# Minibinder design against a bacterial DJ-1/PfpI family protein

Target, a bacterial DJ-1/PfpI family protein: MNLTEKKKPIAAICVGSLAVAKSGVLKGRKGTTYRFPGNSRQAQMRSLGVQVNAQSRIIEDQNIITSSSPETALDVAFRLLEKLTTTQNMLELKTRMGFSTD

Starting binder: MSIKEKVSKIIEEILKELSDDNMDVLESILQLFLNGFKAAAESGYGGAVFAKDSEDDNKLYLFVGDDVFIIDLNKREVEVENDEDAFEKYLQ

In silico complex, binder last:
């Protein structure tokens, strides 16, 4: 299995997205994290210098994917596979699993 | 069983089942991602991070809290390290 990528891909879901922001790699870049009414994680990510879009389920900025909830896990997983291998590999797997690929 | 032990066991089982068929390998890697995300969502930390090693195309990292699971797809092995600085060590 050959993983190909110019920069190392990073994919995080939910609260893990805030951990990526805390590492400093998202400073000045776009992202999102766990979203729930009254929860401070969106504001915390913004305070770390991230351009937070609180309305987006999934945000990709170059090599880094962040997301807002566990329901995004499958979409994030497919996108990570695409970034680690090829678009064709990801599309063929989607088809094998019964998903529509357009 | 602790979250650390559950995650390691799932990864080990997936790695054991890897085949030489390219599509079976891709499907197993997808399951690795999904089970890692699921385990993290069920933990007290509520989230996970996957990253590829910058120099080794066969090495992946799964971060759950302060635990990092170092996954070698070629050797089909997983190691676990507890290190609060793990993101800085492996994300750079």
């Amino acid at each position: 299995m050959n993983l190909t990528e110019k920069k190392k891909p990073i994919a995080a879901i939910c609260v893990g997205s805030l951990a990526v922001a805390k590492s400093g790699v998202l400073k000045g870049r776009k992202g999102t994290t766990y979203r729930f009414p009254g929860n401070s994680r969106q504001a915390q990510m913004r305070s770390l210098g991230v351009q937070v879009n609180a309305q987006s389920r999934i945000i990709e900025d170059q090599n880094i994917i962040t997301s807002s909830s566990p329901e995004t896990a499958l979409d994030v997983a497919f996108r990570l596979l695409e970034k680690l291998t090829t678009t064709q590999n990801m599309l063929e797997l989607k088809t094998r699993m019964g998903f529509s690929t357009d | 069983m602790s979250i650390k032990e559950k995650v390691s066991k799932i990864i080990e089982e997936i790695l054991k089942e890897l085949s030489d068929d390219n599509m079976d390998v891709l499907e197993s890697i997808l399951q690795l991602f999904l089970n890692g995300f699921k385990a993290a969502a069920e933990s007290g930390y509520g989230g996970a991070v996957f990253a590829k090693d910058s120099e080794d195309d066969n090495k992946l990292y799964l971060f759950v809290g302060d635990d990092v699971f170092i996954i070698d797809l070629n050797k089909r092995e997983v190691e676990v390290e507890n290190d609060e600085d793990a993101f800085e060590k492996y994300l750079q």

All structures here are predicted, and the binding outcomes are computed from them rather than measured.

## The binder's second helix and its neighbours

The first mutant swaps Val25→Ile, where the binder's valine grazes target Met1. The change is predicted to be neutral, so the starting binder remains the parent sequence. Isoleucine finds no stable partner, suggesting a peripheral position.

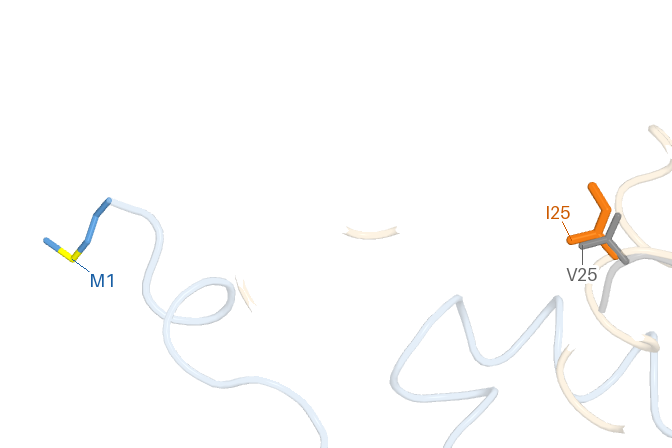
Val25→Ile near target Met1, with the old side chain gray, the new one orange and target residues blue. Throughout, dashed lines are the polar contacts of just the one model drawn; the text goes by what most predictions agree on, which may be fewer bonds.

Met23→Trp replaces a side chain resting against target Glu92, Leu93 and Arg96. Affinity is expected to stay level. Tryptophan keeps the same partners, while binder Asp24 loses its salt bridge to target Arg96.

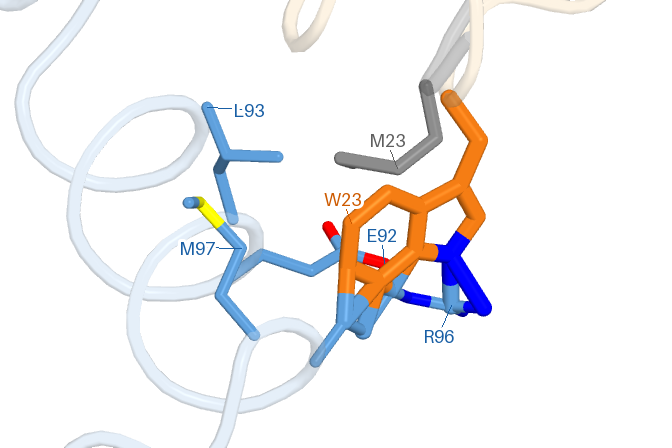
Met23→Trp beside target Glu92, Leu93, Arg96 and Met97.

Glu27→Met, Phe50→Val and Gln92→Ala come together. Glu27 touches target Leu93, Phe50 on the binder's first strand meets target Leu80 and Ala11, and terminal Gln92 makes only glancing contacts. The modelled interaction is about unchanged. Methionine adds target Met97, and valine preserves both strand contacts, so the ring seems dispensable.

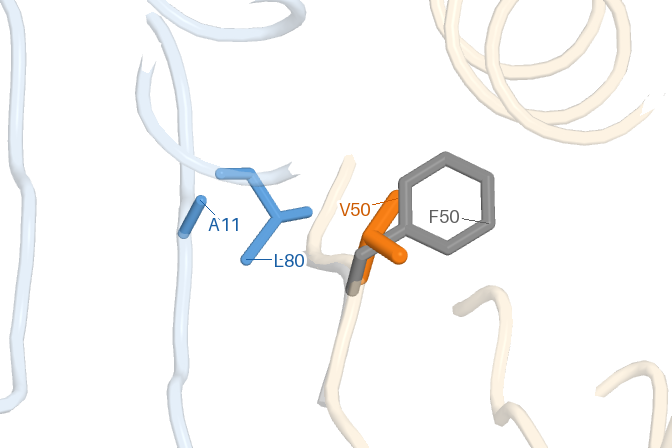
Phe50→Val with target Ala11 and Leu80.

The next mutant combines Asp24→His, Leu34→Lys and Leu73→Gln. Asp24 pairs with target Arg96, Leu34 covers target Leu74 and Ala77, and binder Leu73 has no lasting target contact. The modelled interface deteriorates. The salt bridge disappears and lysine only brushes target Leu74; either loss could contribute.

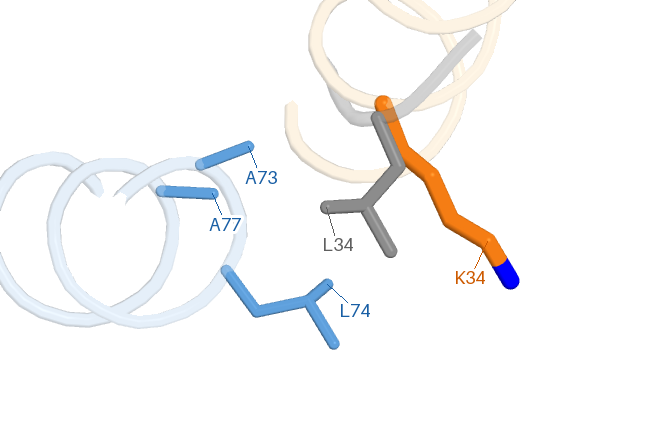
Leu34→Lys facing target Ala73, Leu74 and Ala77.

Phe37→Met and Leu91→Ala alter separate patches. Phe37 lies against target Ile13, Ala73, Val76 and Ala77, while Leu91, in the third helix, contacts target Lys8 and Ile10. The pair is predicted to be neutral. Methionine retains only target Ile13 and alanine scarcely reaches target Ile10; new contacts elsewhere may compensate.

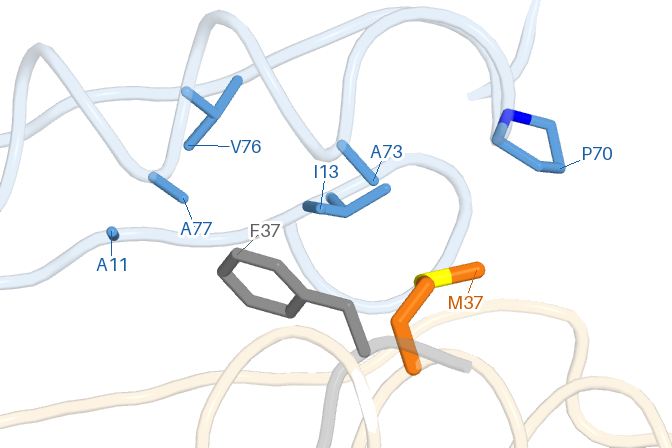
Phe37→Met among target Ile13, Ala73, Val76 and Ala77.

Phe33→Lys and Leu34→Glu change adjacent helix residues. Phe33 sits on target Ala77, Leu80, Leu81 and Leu84, and Leu34 on target Leu74 and Ala77. The modelled interaction gets much weaker. Lysine keeps only target Ala77 and Leu80, and glutamate hardly meets the target. This nonpolar surface probably cannot repay the cost of stripping water from the charges.

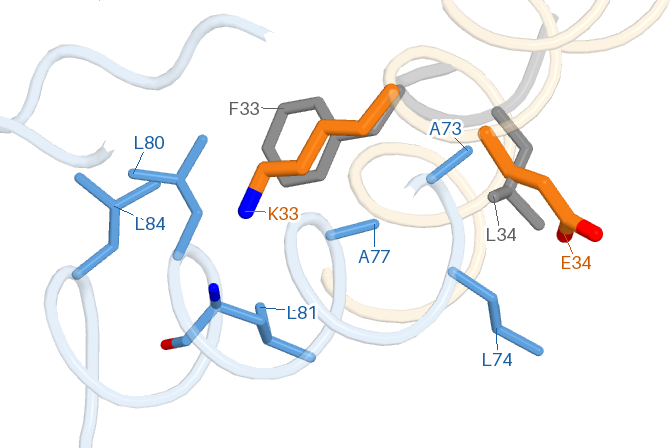
Phe33→Lys and Leu34→Glu against target Leu74, Ala77, Leu80, Leu81 and Leu84.

## Around the paired strands

Phe37→Tyr, at the patch around target Ile13, accompanies Lys52→Met. Lys52 touches target Leu3, Pro9 and Leu84, with a backbone hydrogen bond to that proline. Expected affinity is much the same. Tyrosine reaches target Pro70 but leaves Val76 and Ala77, while methionine meets target Lys8 and Leu84 without the backbone bond. Gains and losses may cancel.

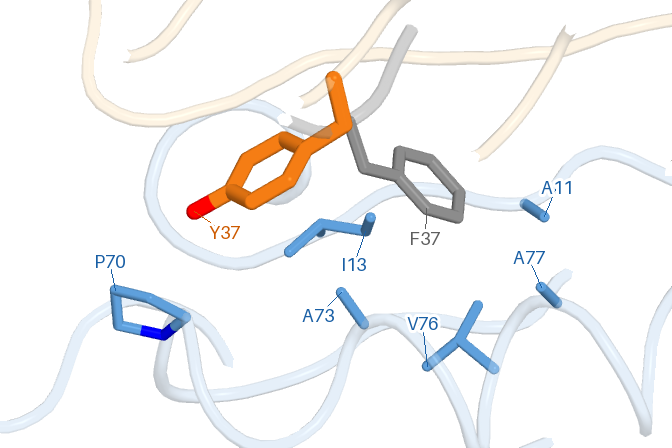
Phe37→Tyr near target Ile13, Pro70, Ala73, Val76 and Ala77.

Val49→Ala and Ala51→Leu lie on the binder strand, where valine contacts target Ala12, Gly16 and Val20, and alanine meets target Ile10. The modelled interface holds steady. Ala49 retains only target Ala12, while Leu51 adds target Lys8, perhaps offsetting the lost packing.

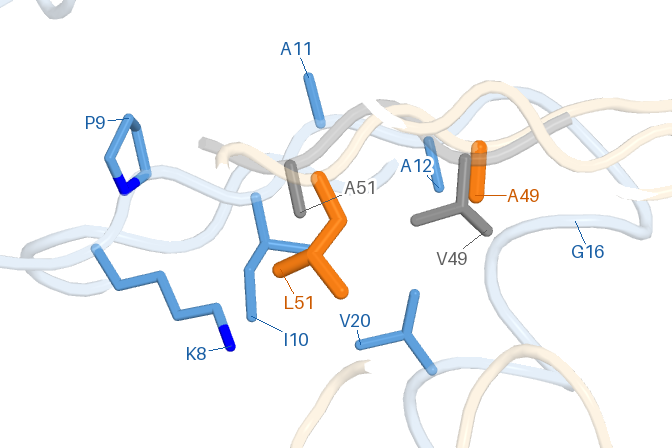
Val49→Ala and Ala51→Leu along target Lys8, Ile10, Ala12, Gly16 and Val20.

Ile29→Leu, Ala51→Lys and Lys52→Gln replace residues touching target Met1, Ile10 and the Leu3/Pro9/Leu84 patch, respectively. The set is predicted to be neutral, and the parent sequence is still the original. Leu29 moves to target Leu81, Lys51 stays on target Ile10, and Gln52 trades target Leu3 for Lys8 while keeping its backbone bond.

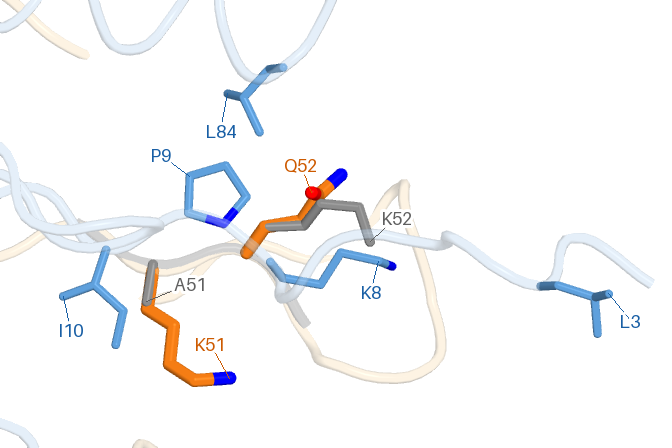
Lys52→Gln and Ala51→Lys with target Leu3, Lys8, Pro9, Ile10 and Leu84.

## The third helix and the end of the strand

Phe87→Pro replaces a third-helix ring that leans on target Ala19. The swap is expected to enhance affinity and enters the parent sequence. Proline itself only skims the target, but binder Glu88 now meets target Ser23, and binder Leu91 gains target Val20 and Ser23. Proline's constrained backbone may reposition the helix so that its neighbours fit better.

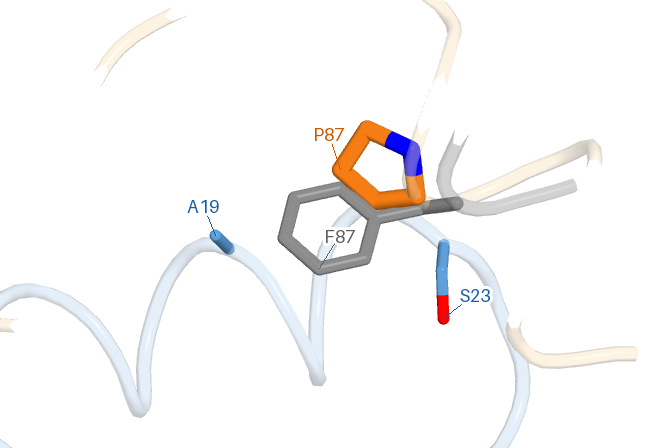
Phe87→Pro beside target Ala19 and Ser23.

On this background come Leu34→Lys, at target Leu74 and Ala77, and Lys52→Gln, at target Pro9 and Leu84. The modelled interaction is about as strong as before. Lys34 keeps only target Leu74, while Gln52 adds target Lys8, which also forms a salt bridge with binder Asp57. The effects may balance, though neither is isolated.

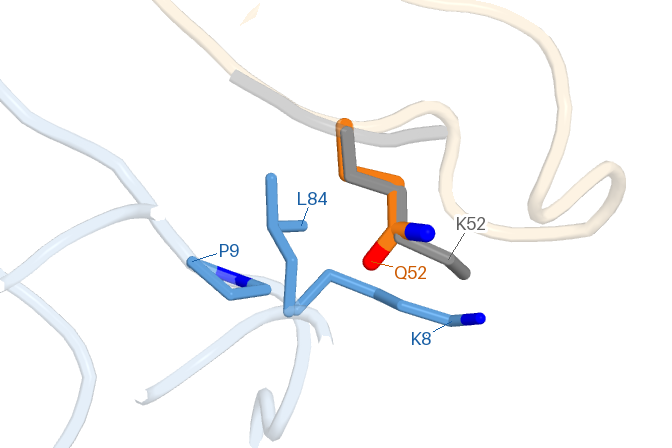
Lys52→Gln near target Lys8, Pro9 and Leu84.

Ile29→Leu is next paired with Lys52→Gln. Here Ile29 just grazes target Leu84, and Lys52 again contacts target Pro9 and Leu84. The modelled interface improves, and both swaps carry forward. Leu29 settles on target Leu81, Gln52 adds target Lys8, and binder Phe37 gains target Val76 and Ala77. Broader packing is a plausible cause, but context seems to matter: the same pair was predicted to be neutral with Lys51 and Phe87 in the binder.

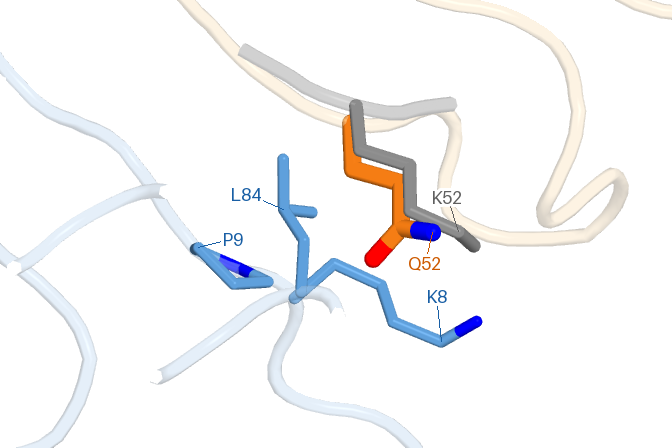
Lys52→Gln against target Lys8, Pro9 and Leu84.

## The hydrophobic face and its margins

Leu30→Phe comes with Ser54→Asn. Leu30 nestles among target Ala77, Phe78, Leu93 and Met97, while loop residue Ser54 brushes target Lys8. The mutant is predicted to be neutral and is not kept. The ring adds target Leu74, but binder Leu34 loses target Ala77, possibly an even trade; asparagine stays marginal.

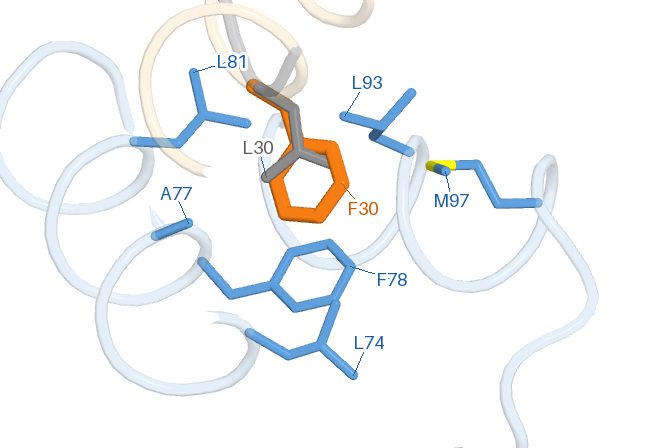
Leu30→Phe among target Leu74, Ala77, Phe78, Leu81, Leu93 and Met97.

Glu88→Ser shortens a side chain lying against target Ser23. No real shift in affinity is expected. Serine only skims target Lys22 and Ser23, suggesting that the glutamate's contact contributes little.

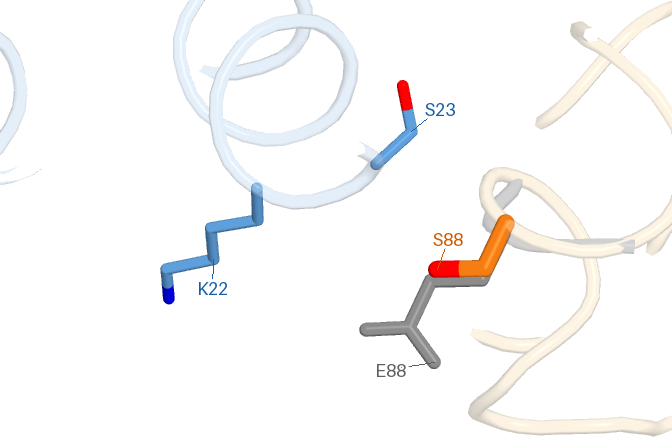
Glu88→Ser beside target Lys22 and Ser23.

Leu34→Val, Ala51→Arg and Glu88→Asp span the interface. Leu34 covers target Leu74 and Ala77, Ala51 lightly touches target Pro9 and Ile10, and Glu88 meets target Ser23. The combination is predicted to be deleterious. Arginine rests on target Ile10, aspartate makes only faint contact, and binder Val34 and Phe37 both lose target Ala77. Valine's shorter reach and lower helix preference may contribute, but no swap can be singled out.

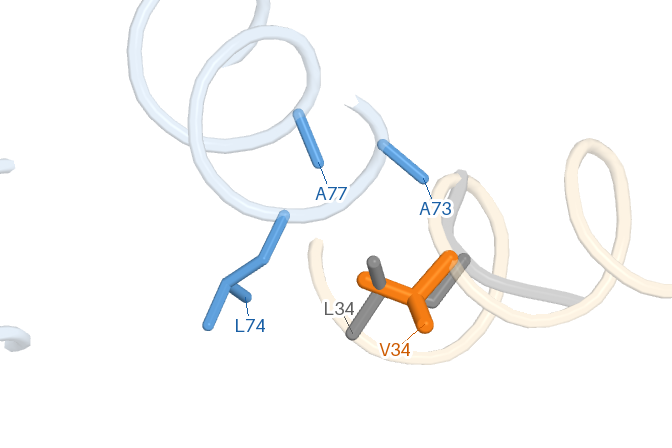
Leu34→Val facing target Ala73, Leu74 and Ala77.

Leu26→Ala, Leu30→Phe and Phe33→Ile redistribute bulk along the second helix. Leu26 touches target Thr85 and Asn89, Leu30 the patch around target Phe78, and Phe33 target Ala77, Leu80, Leu81 and Leu84. The modelled interaction gets stronger, making this the parent sequence. Phe30 adds target Leu81, Ala26 keeps target Asn89, and Ile33 keeps target Ala77 and Leu80. Since Phe30 brought no predicted gain alongside Asn54, smaller neighbours may help the ring settle.

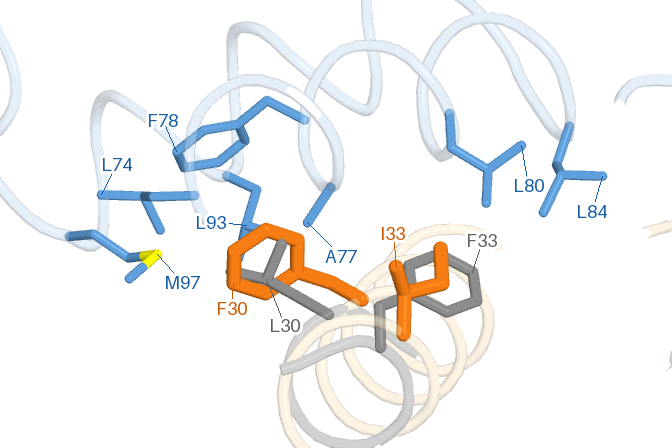
Leu30→Phe and Phe33→Ile with target Ala77, Phe78, Leu80, Leu93 and Met97.

Gln52→Ile and Pro87→Asn follow. Gln52 contacts target Lys8, Pro9 and Leu84, and Pro87 grazes target Ala19 and Ser23. These swaps are expected to reduce affinity and are dropped. Both new side chains keep the same partners, but the backbone bond to target Pro9 disappears and binder Ala51 leaves target Ile10. Earlier mutants lost that bond without predicted harm, so removing the binder's proline may also matter.

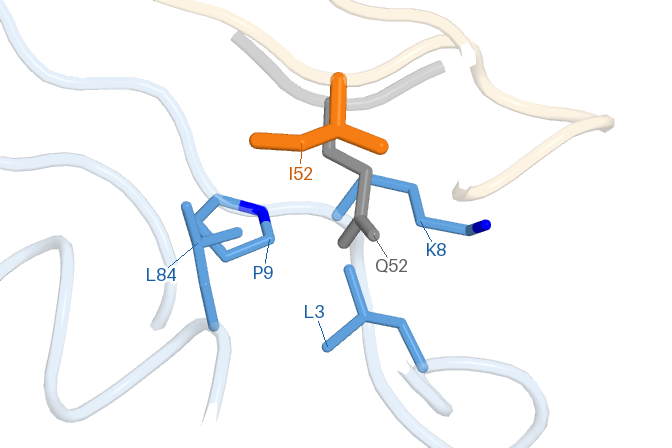
Gln52→Ile near target Leu3, Lys8, Pro9 and Leu84.

## The whole interface

The best design carries Leu26→Ala, Ile29→Leu, Leu30→Phe, Phe33→Ile, Lys52→Gln and Phe87→Pro. Its interface is confidently modelled, and its predicted interaction is far stronger than the starting binder's.

Final binder: MSIKEKVSKIIEEILKELSDDNMDVAESLFQLILNGFKAAAESGYGGAVFAQDSEDDNKLYLFVGDDVFIIDLNKREVEVENDEDAPEKYLQ

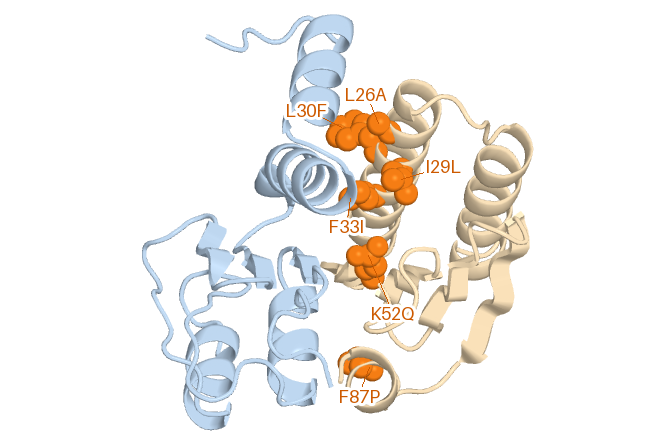
The final complex, with the target pale blue, the binder pale orange and side chains that differ from the start as orange spheres.

The predictions favor a nonpolar helix face at binder positions 30, 33, 34 and 37, covering the target surface around Leu74, Ala77, Phe78 and Leu80. The best-ranked arrangement flanks Phe30 with the smaller Ala26 and Ile33, and retains Leu34 and Phe37. At its edge, binder Met23 lies on target Leu93, and binder Glu27 forms a salt bridge with target Arg96.

They also favor a strand whose backbone at binder positions 48, 50 and 52 bonds to target Ile13, Ala11 and Pro9. Side chains at binder positions 49 to 52 tolerate some variety, with Gln52 favored in combination with Leu29. In the third helix, proline is preferred over phenylalanine at position 87, apparently helping binder Leu91 reach target Val20.

Above all, the predictions argue against charging binder positions 33 and 34 together. On weaker evidence from mixed mutants, they also discourage shortening binder Leu34, losing its packing together with the salt bridge to target Arg96, or replacing binder Gln52 and Pro87 at once.